# Fitting a helical minibinder to an acidic face of ribosomal protein L22

How can a binder cover a small hydrophobic patch surrounded by negative charge? Burying nonpolar surface is generally rewarding, but carboxylates that lose their water need new partners. This was the problem posed by a site on 60S ribosomal protein L22 from a Candidatus Bathyarchaeota archaeon.

Target sequence: MPELKVDISELKKEGGEVVKELSAFIEEKTKAEVETGVDAIAVKGEGKNVSKDYLRVLLRKFLHQTELKPYYKVLGGKENTWKIKEKKVEEEEE

Starting binder, 63 residues: NKEELIILYIFLKILRKIVKKIFKKIIKKASKKGRKIIKKILRYIILKIRLAMMRVEREIKKQ

Modelled complex:
């Protein structure tokens, strides 16, 4: 089975602590092996709690709990991958 | 030790609220340019508190 991935190339700019906590959060909820790379977190394992849809739910919950939701969004793309992308808000338009 | 962790979690919840209240007052007094910087500092502080709350909550579940 292919592993799931979370692209954190943009989120990591908030600091290593955020990425470390996200990894711990995913590991806690999925009970899967989580491997933190330079630009992505790999989620390895099989089971009902290891699915792309559930991973998206976890990512959104994490952004909510850390109050990062105004600044980041979760985008899909390739199969088995989510990306946490920074929102570029043009707050100066008005 | 579980009780100590629960007290810490409650403390962090209250701390978050107090920090937001204090910064709201500072932001009202700040210049337009100063407000932007102060909001960024607040964002960072709140993030650290929320991360700590998540770690404490996880430790409570291990008890």

Nothing was measured; all structures and outcomes here were computed predictions.

The binder's second helix laid Leu47, Leu51 and Met54 across the target's Val18, Phe25, Phe62 and Leu68, while its arginines and lysines met the surrounding glutamates. The first helix reached target Glu67. Each candidate carried a few changes to the reference, meaning the best binder so far, and was compared with it.

## The central patch and its charged rim

The first candidate combined L47F and L51M. Leu47 had rested on target Val18, Thr66 and Leu68, and Leu51 on Glu17, Val18 and Glu21. With these changes, the target was predicted to find the binder a far looser partner. No reliable binding arrangement emerged, perhaps because the patch suited the shape of leucine, and the starting design remained the reference.

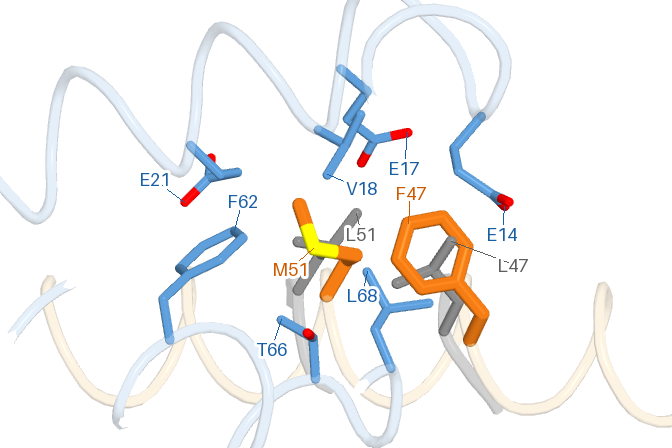
L47F and L51M are shown with old side chains gray, new ones orange and target residues, including Val18, Thr66 and Leu68, blue. The close-ups each come from a single predicted structure, whose polar contacts are dashed; the text goes by what most predictions agree on, which may be fewer bonds.

Next came R50K and R58S. Arg50 had hydrogen-bonded to the backbone of target Gln65 and paired with Glu67, while Arg58 bridged target Glu21 and Glu28. Against the reference, the computed outcome was strongly negative for binding. Lys50 kept the salt bridge but not the backbone bond, and Ser58 made no lasting contact. Either loss could have been responsible.

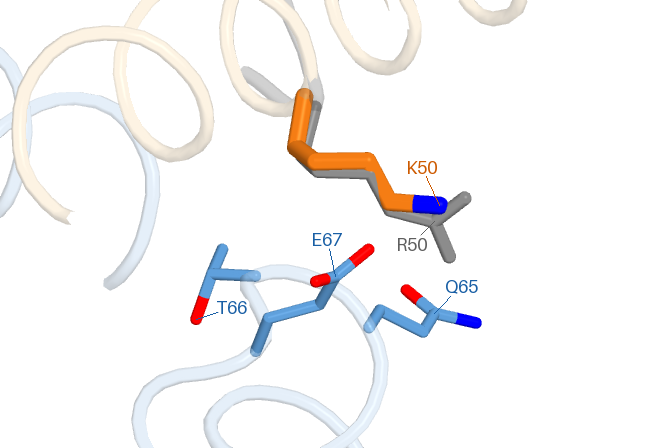
R50K is shown beside target Gln65, Thr66 and Glu67.

R16Y and L51R replaced an arginine paired with target Glu67 and the leucine lying over target Glu17, Val18 and Glu21. The pair was predicted to be highly unfavorable for binding. The binder could not be placed with confidence. Despite the nearby glutamates, arginine may have been a poor cover for the target's nonpolar Val18.

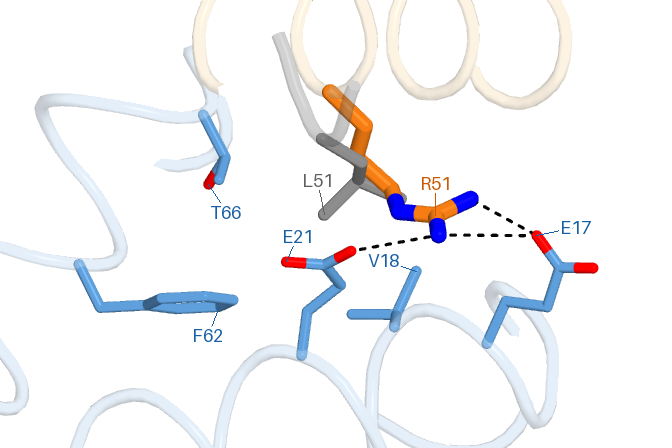
L51R is shown among target Glu17, Val18 and Glu21.

K36R and R58V altered a lysine that grazed target Glu91 and the arginine spanning target Glu21 and Glu28. Modelling suggested that, if they were made, binding would be severely compromised. Arg36 gained a salt bridge to Glu91, but Val58 only brushed Glu28. The new ion pair apparently could not compensate for those surrendered.

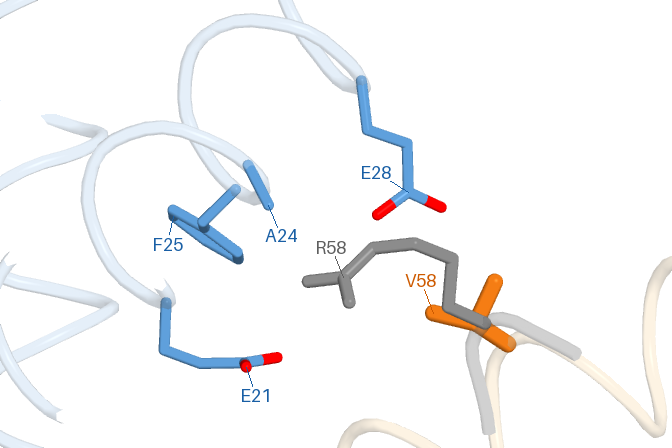
R58V is shown near target Glu21, Phe25 and Glu28.

R43W came with K48H. Arg43 had paired with target Glu14 and leaned on Tyr71, and Lys48 had paired with target Glu17. These changes made the binder bind much worse in the prediction. Trp43 lay against target Glu14, Leu68 and Tyr71, while His48 scarcely reached Glu17. Extra packing seemed a poor exchange for charge pairing on this rim.

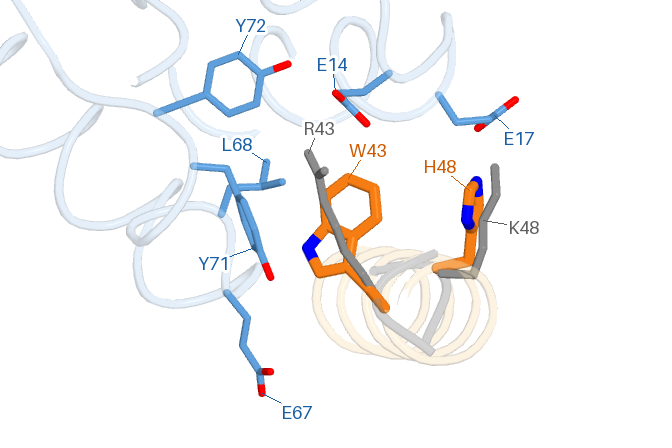
R43W and K48H are shown with target Glu14, Glu17, Leu68 and Tyr71.

K36E, L47R and K48R changed the lysine near target Glu91, the leucine on target Val18, Thr66 and Leu68, and the lysine paired with target Glu17. The target was expected to hold this candidate far more loosely. No dependable complex was obtained. Burying a charge at position 47 was a plausible cause, although Glu36 might also have repelled the target.

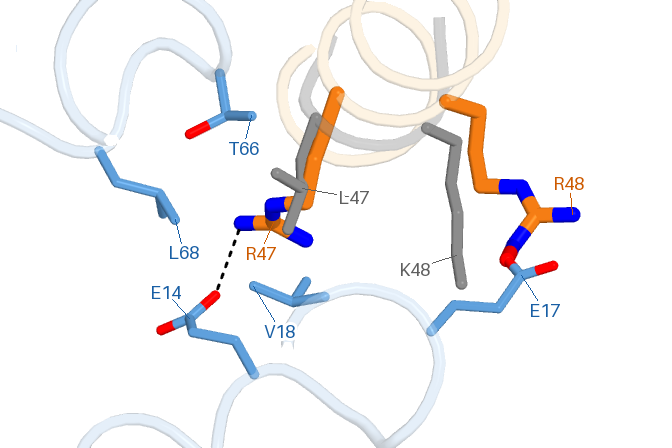
L47R and K48R are shown facing target Glu17, Val18 and Leu68.

Another candidate carried K36H, R43I and L51S. Lys36 had skimmed target Glu91, Arg43 had engaged target Glu14 and Tyr71, and Leu51 had covered target Val18. The computed effect on binding was sharply negative. The binder's placement became uncertain, possibly because it had given up both a rim charge and central hydrophobic bulk.

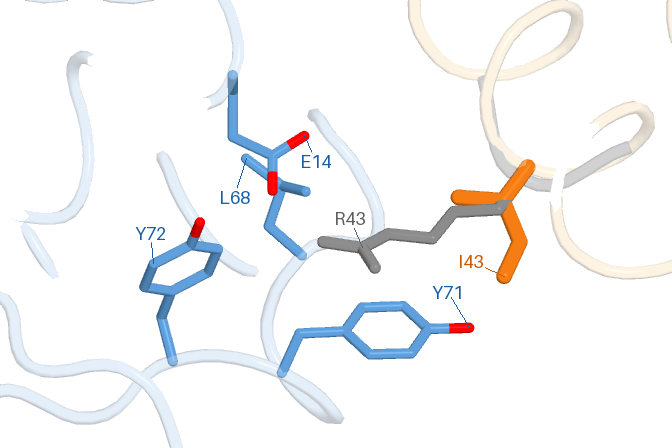
R43I, with the variant overlaid on the reference pose, is shown near target Glu14, Leu68 and Tyr71.

K36R, I46L and R58Q followed. Lys36 and Ile46 had made glancing contact with target Glu91 and Glu67, respectively, and Arg58 had paired with target Glu21 and Glu28. The set was very unfavorable for predicted binding. Arg36 lay against target Glu91 and Glu92, Leu46 had no stable partner, and binder Lys20 lost its bridge to Glu67. Gln58 hydrogen-bonded to Glu28, probably a weak substitute for a positive charge.

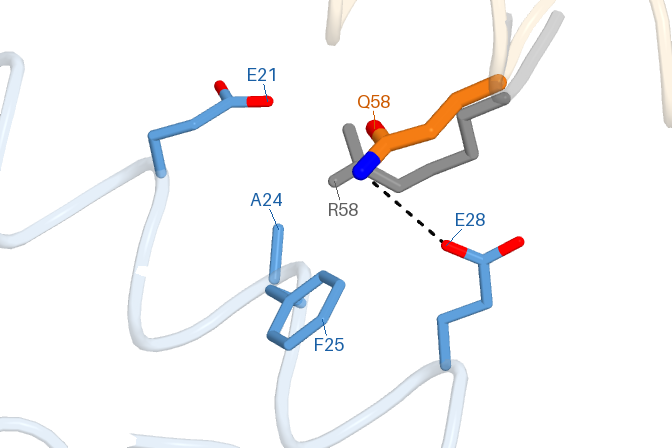
R58Q is shown beside target Glu21, Ala24 and Glu28.

I46L, L47Y and M54Q involved the isoleucine bordering target Glu67, the leucine on target Val18 and Leu68, and the methionine against target Phe25 and Phe62. If these were introduced, binding was expected to be badly impaired. No convincing pose was found. Tyrosine and glutamine both brought polar groups to the hydrophobic patch, which may have made it costly to bury.

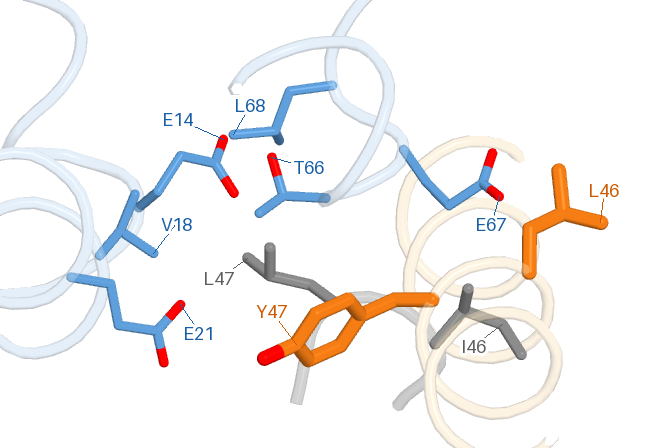
L47Y and I46L are shown with target Val18, Thr66, Glu67 and Leu68.

R16M, L47E and K48E replaced the arginine paired with target Glu67, the same central leucine, and the lysine paired with target Glu17. They left the binder with far worse predicted binding and no trustworthy position on the target. Repulsion was a likely reason, since the new carboxylates would have faced an already acidic surface.

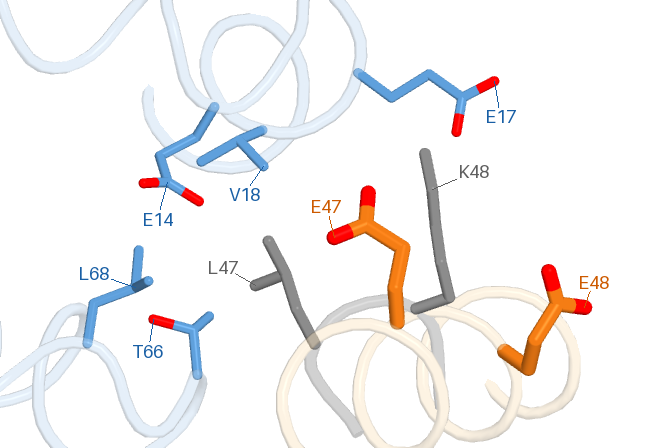
L47E and K48E are shown opposite target Glu14, Glu17 and Val18.

## The target's Glu67 loop and the ends of the site

R16Y was then combined with K61R. Arg16 had paired with target Glu67, and Lys61 had paired with target Glu28 while sitting near the target's Lys29. With these built in, the target was predicted to find the binder a tighter partner, and this candidate became the reference. Tyr16 lay against Glu67 and hydrogen-bonded to it, while binder Arg50 let go of that glutamate. Arg61 kept the Glu28 bridge without the close approach to Lys29. Either the tyrosine contact or reduced repulsion might have helped. The result also pointed to L51R as the liability in the earlier R16Y candidate.

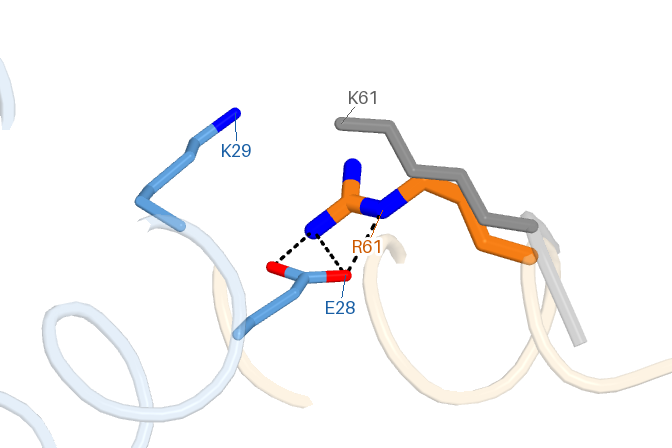
K61R is shown beside target Glu28 and Lys29.

K39H and R43S changed a lysine with no regular partner and the arginine engaging target Glu14 and Tyr71. Relative to the new reference, the computed outcome was negative for binding. His39 hydrogen-bonded to Tyr71 and Ser43 still touched it, but the Glu14 salt bridge was gone. That loss may have outweighed the gains, though contacts also shifted elsewhere.

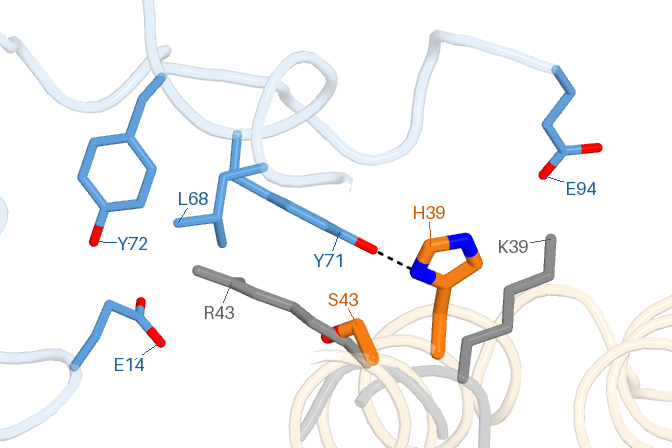
R43S and K39H are shown near target Glu14, Tyr71 and Glu94.

The next candidate joined the reversal Y16R to R35K and R50N. Tyr16 had bonded to target Glu67, Arg35 had lacked a steady contact, and Arg50 had touched target Thr66 and bonded to the Gln65 backbone. The combination was favorable for predicted binding and became the reference, with K61R retained. Asn50 hydrogen-bonded to the Thr66 backbone and to Glu67, whereas Arg16 hardly reached the target and Lys35 stayed free. A close fit between the short amide and the loop was a reasonable explanation, although R50N was never tested alone.

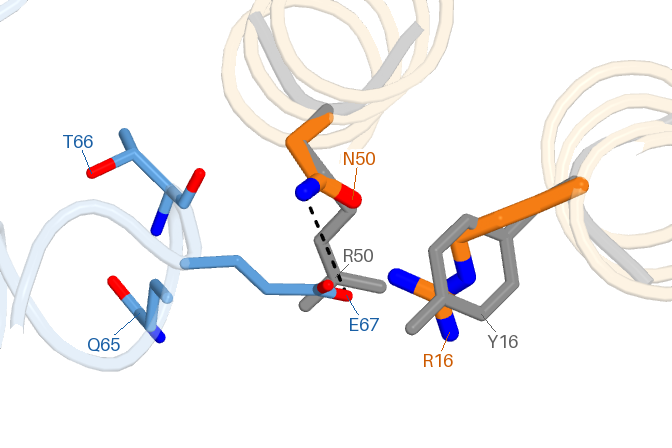
R50N and Y16R are shown with target Gln65, Thr66 and Glu67.

## The middle of the binder's second helix

I10N, K39R and M54L altered two residues without stable target contacts and the methionine now resting on target Glu21, Phe25, Phe62 and Gln65. Were they made, binding would be about the same, according to the prediction, so the reference stood. Leu54 kept those neighbors except Phe25, and binder Asn50 lost its bond to target Glu67. Another aliphatic side chain therefore seemed tolerable at position 54.

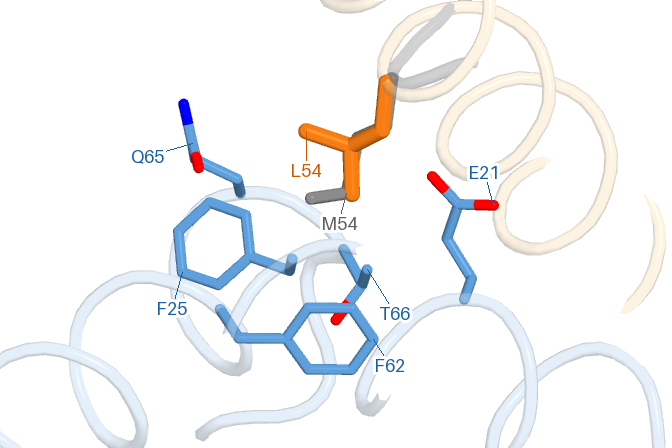
M54L is shown against target Glu21, Phe25, Phe62 and Gln65.

I26E, K48R and N50S came next. Ile26 had no steady partner, Lys48 had paired with target Glu17, and Asn50 had bonded to target Thr66 and Glu67. The changes made the modelled binder bind worse. Arg48 kept its bridge and added a bond to the target's Glu14 backbone, and binder Arg16 regained its bridge to Glu67. Ser50, however, merely touched Thr66, suggesting that the asparagine's hydrogen bonds had mattered.

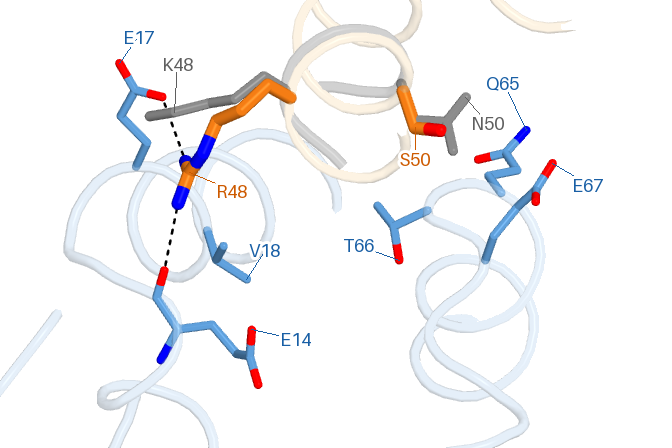
N50S and K48R are shown with target Glu14, Glu17, Thr66 and Glu67.

K39H, M54H and R55Y replaced a free lysine, the methionine on the target's phenylalanines, and an arginine paired with target Glu17. The target was predicted to find this a much weaker partner. No reliable pose was available to explain why, but added polarity at position 54 and lost charge at position 55 could both have contributed.

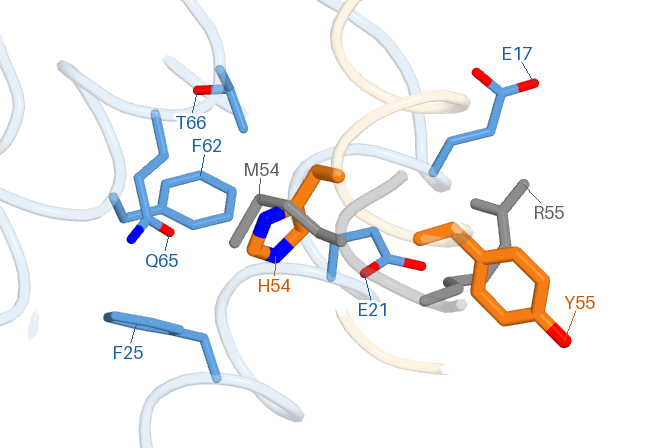
M54H and R55Y are shown near target Glu17, Phe25 and Phe62.

K20R, L47F and E57H were tried together. Lys20 had paired with target Glu67, Leu47 had covered target Val18 and Leu68, and Glu57 had grazed target Gln65. The computed comparison was strongly negative for binding. Arg20 kept its bridge, His57 had no lasting contact, and Phe47 extended its reach to target Glu14 and Thr66. These contacts did not explain the drop, though the earlier L47F candidate also suggested that a ring fitted poorly here.

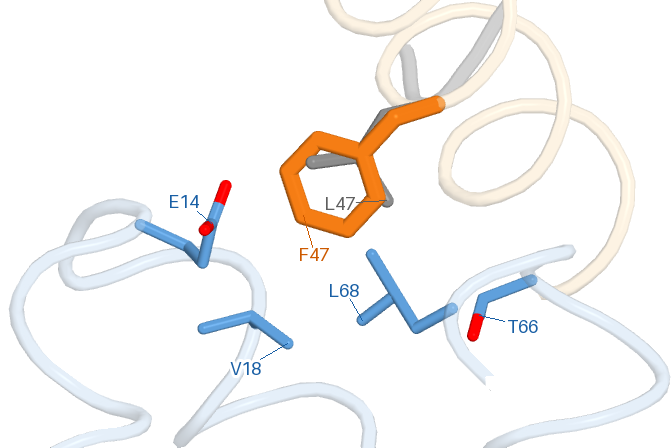
L47F is shown among target Glu14, Val18, Thr66 and Leu68.

K36D and L51Q changed a lysine that by now paired with target Glu91 and the leucine over target Glu17, Val18 and Glu21. If both were made, binding was expected to be greatly weakened. The binder had no well-defined placement. Asp36 may have repelled Glu91, and Gln51 probably covered Val18 less well than leucine had.

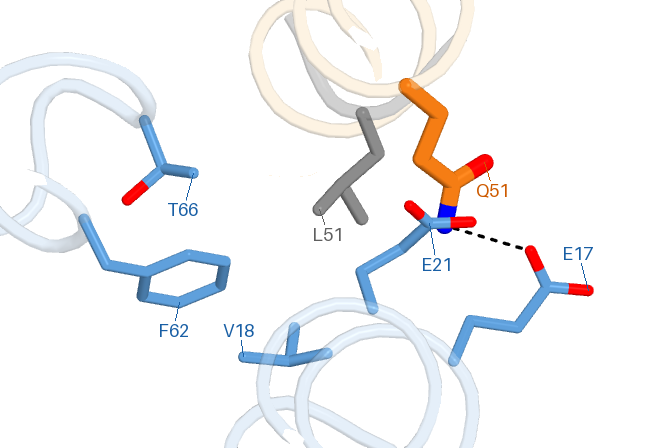
L51Q is shown beside target Glu17, Val18 and Glu21.

## The interface as a whole

The best design overall carried R35K, R50N and K61R, with position 16 back to arginine. It was predicted to bind better than the starting design, and its interface was modelled with confidence.

Final binder: NKEELIILYIFLKILRKIVKKIFKKIIKKASKKGKKIIKKILRYIILKINLAMMRVEREIRKQ

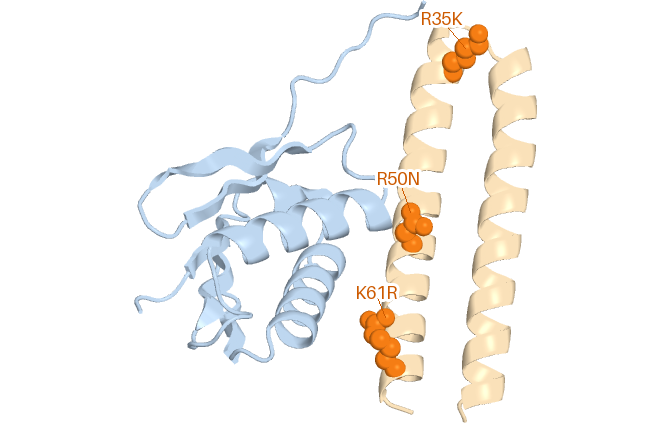
The final complex is shown with the target pale blue, the binder pale orange and side chains that differ from the start as orange spheres.

Because changes always came in groups, the lessons for single positions remained inferences. At the center, the predictions favored aliphatic binder side chains: leucine at 47 and 51 over target Val18, and methionine or leucine at 54 against target Phe62. Every candidate that replaced Leu47 or Leu51 fared far worse, even with hydrophobic substitutes.

Around that center, they favored positive charge. Binder Lys20, Lys36 and Arg43 met target Glu67, Glu91 and Glu14, respectively; Lys48 and Arg55 shared target Glu17; and Arg58 paired with target Glu21. Arg61 bridged target Glu28 but again lay near target Lys29, so relief of that repulsion was not a lasting feature. At position 50, the preferred design used asparagine to hydrogen-bond to the target's Thr66 backbone and Glu67.

The predictions argued against rings or polar groups on the central patch, new acids facing the target's glutamates, and trading the salt bridges of binder Arg43 or Arg58 for neutral contacts.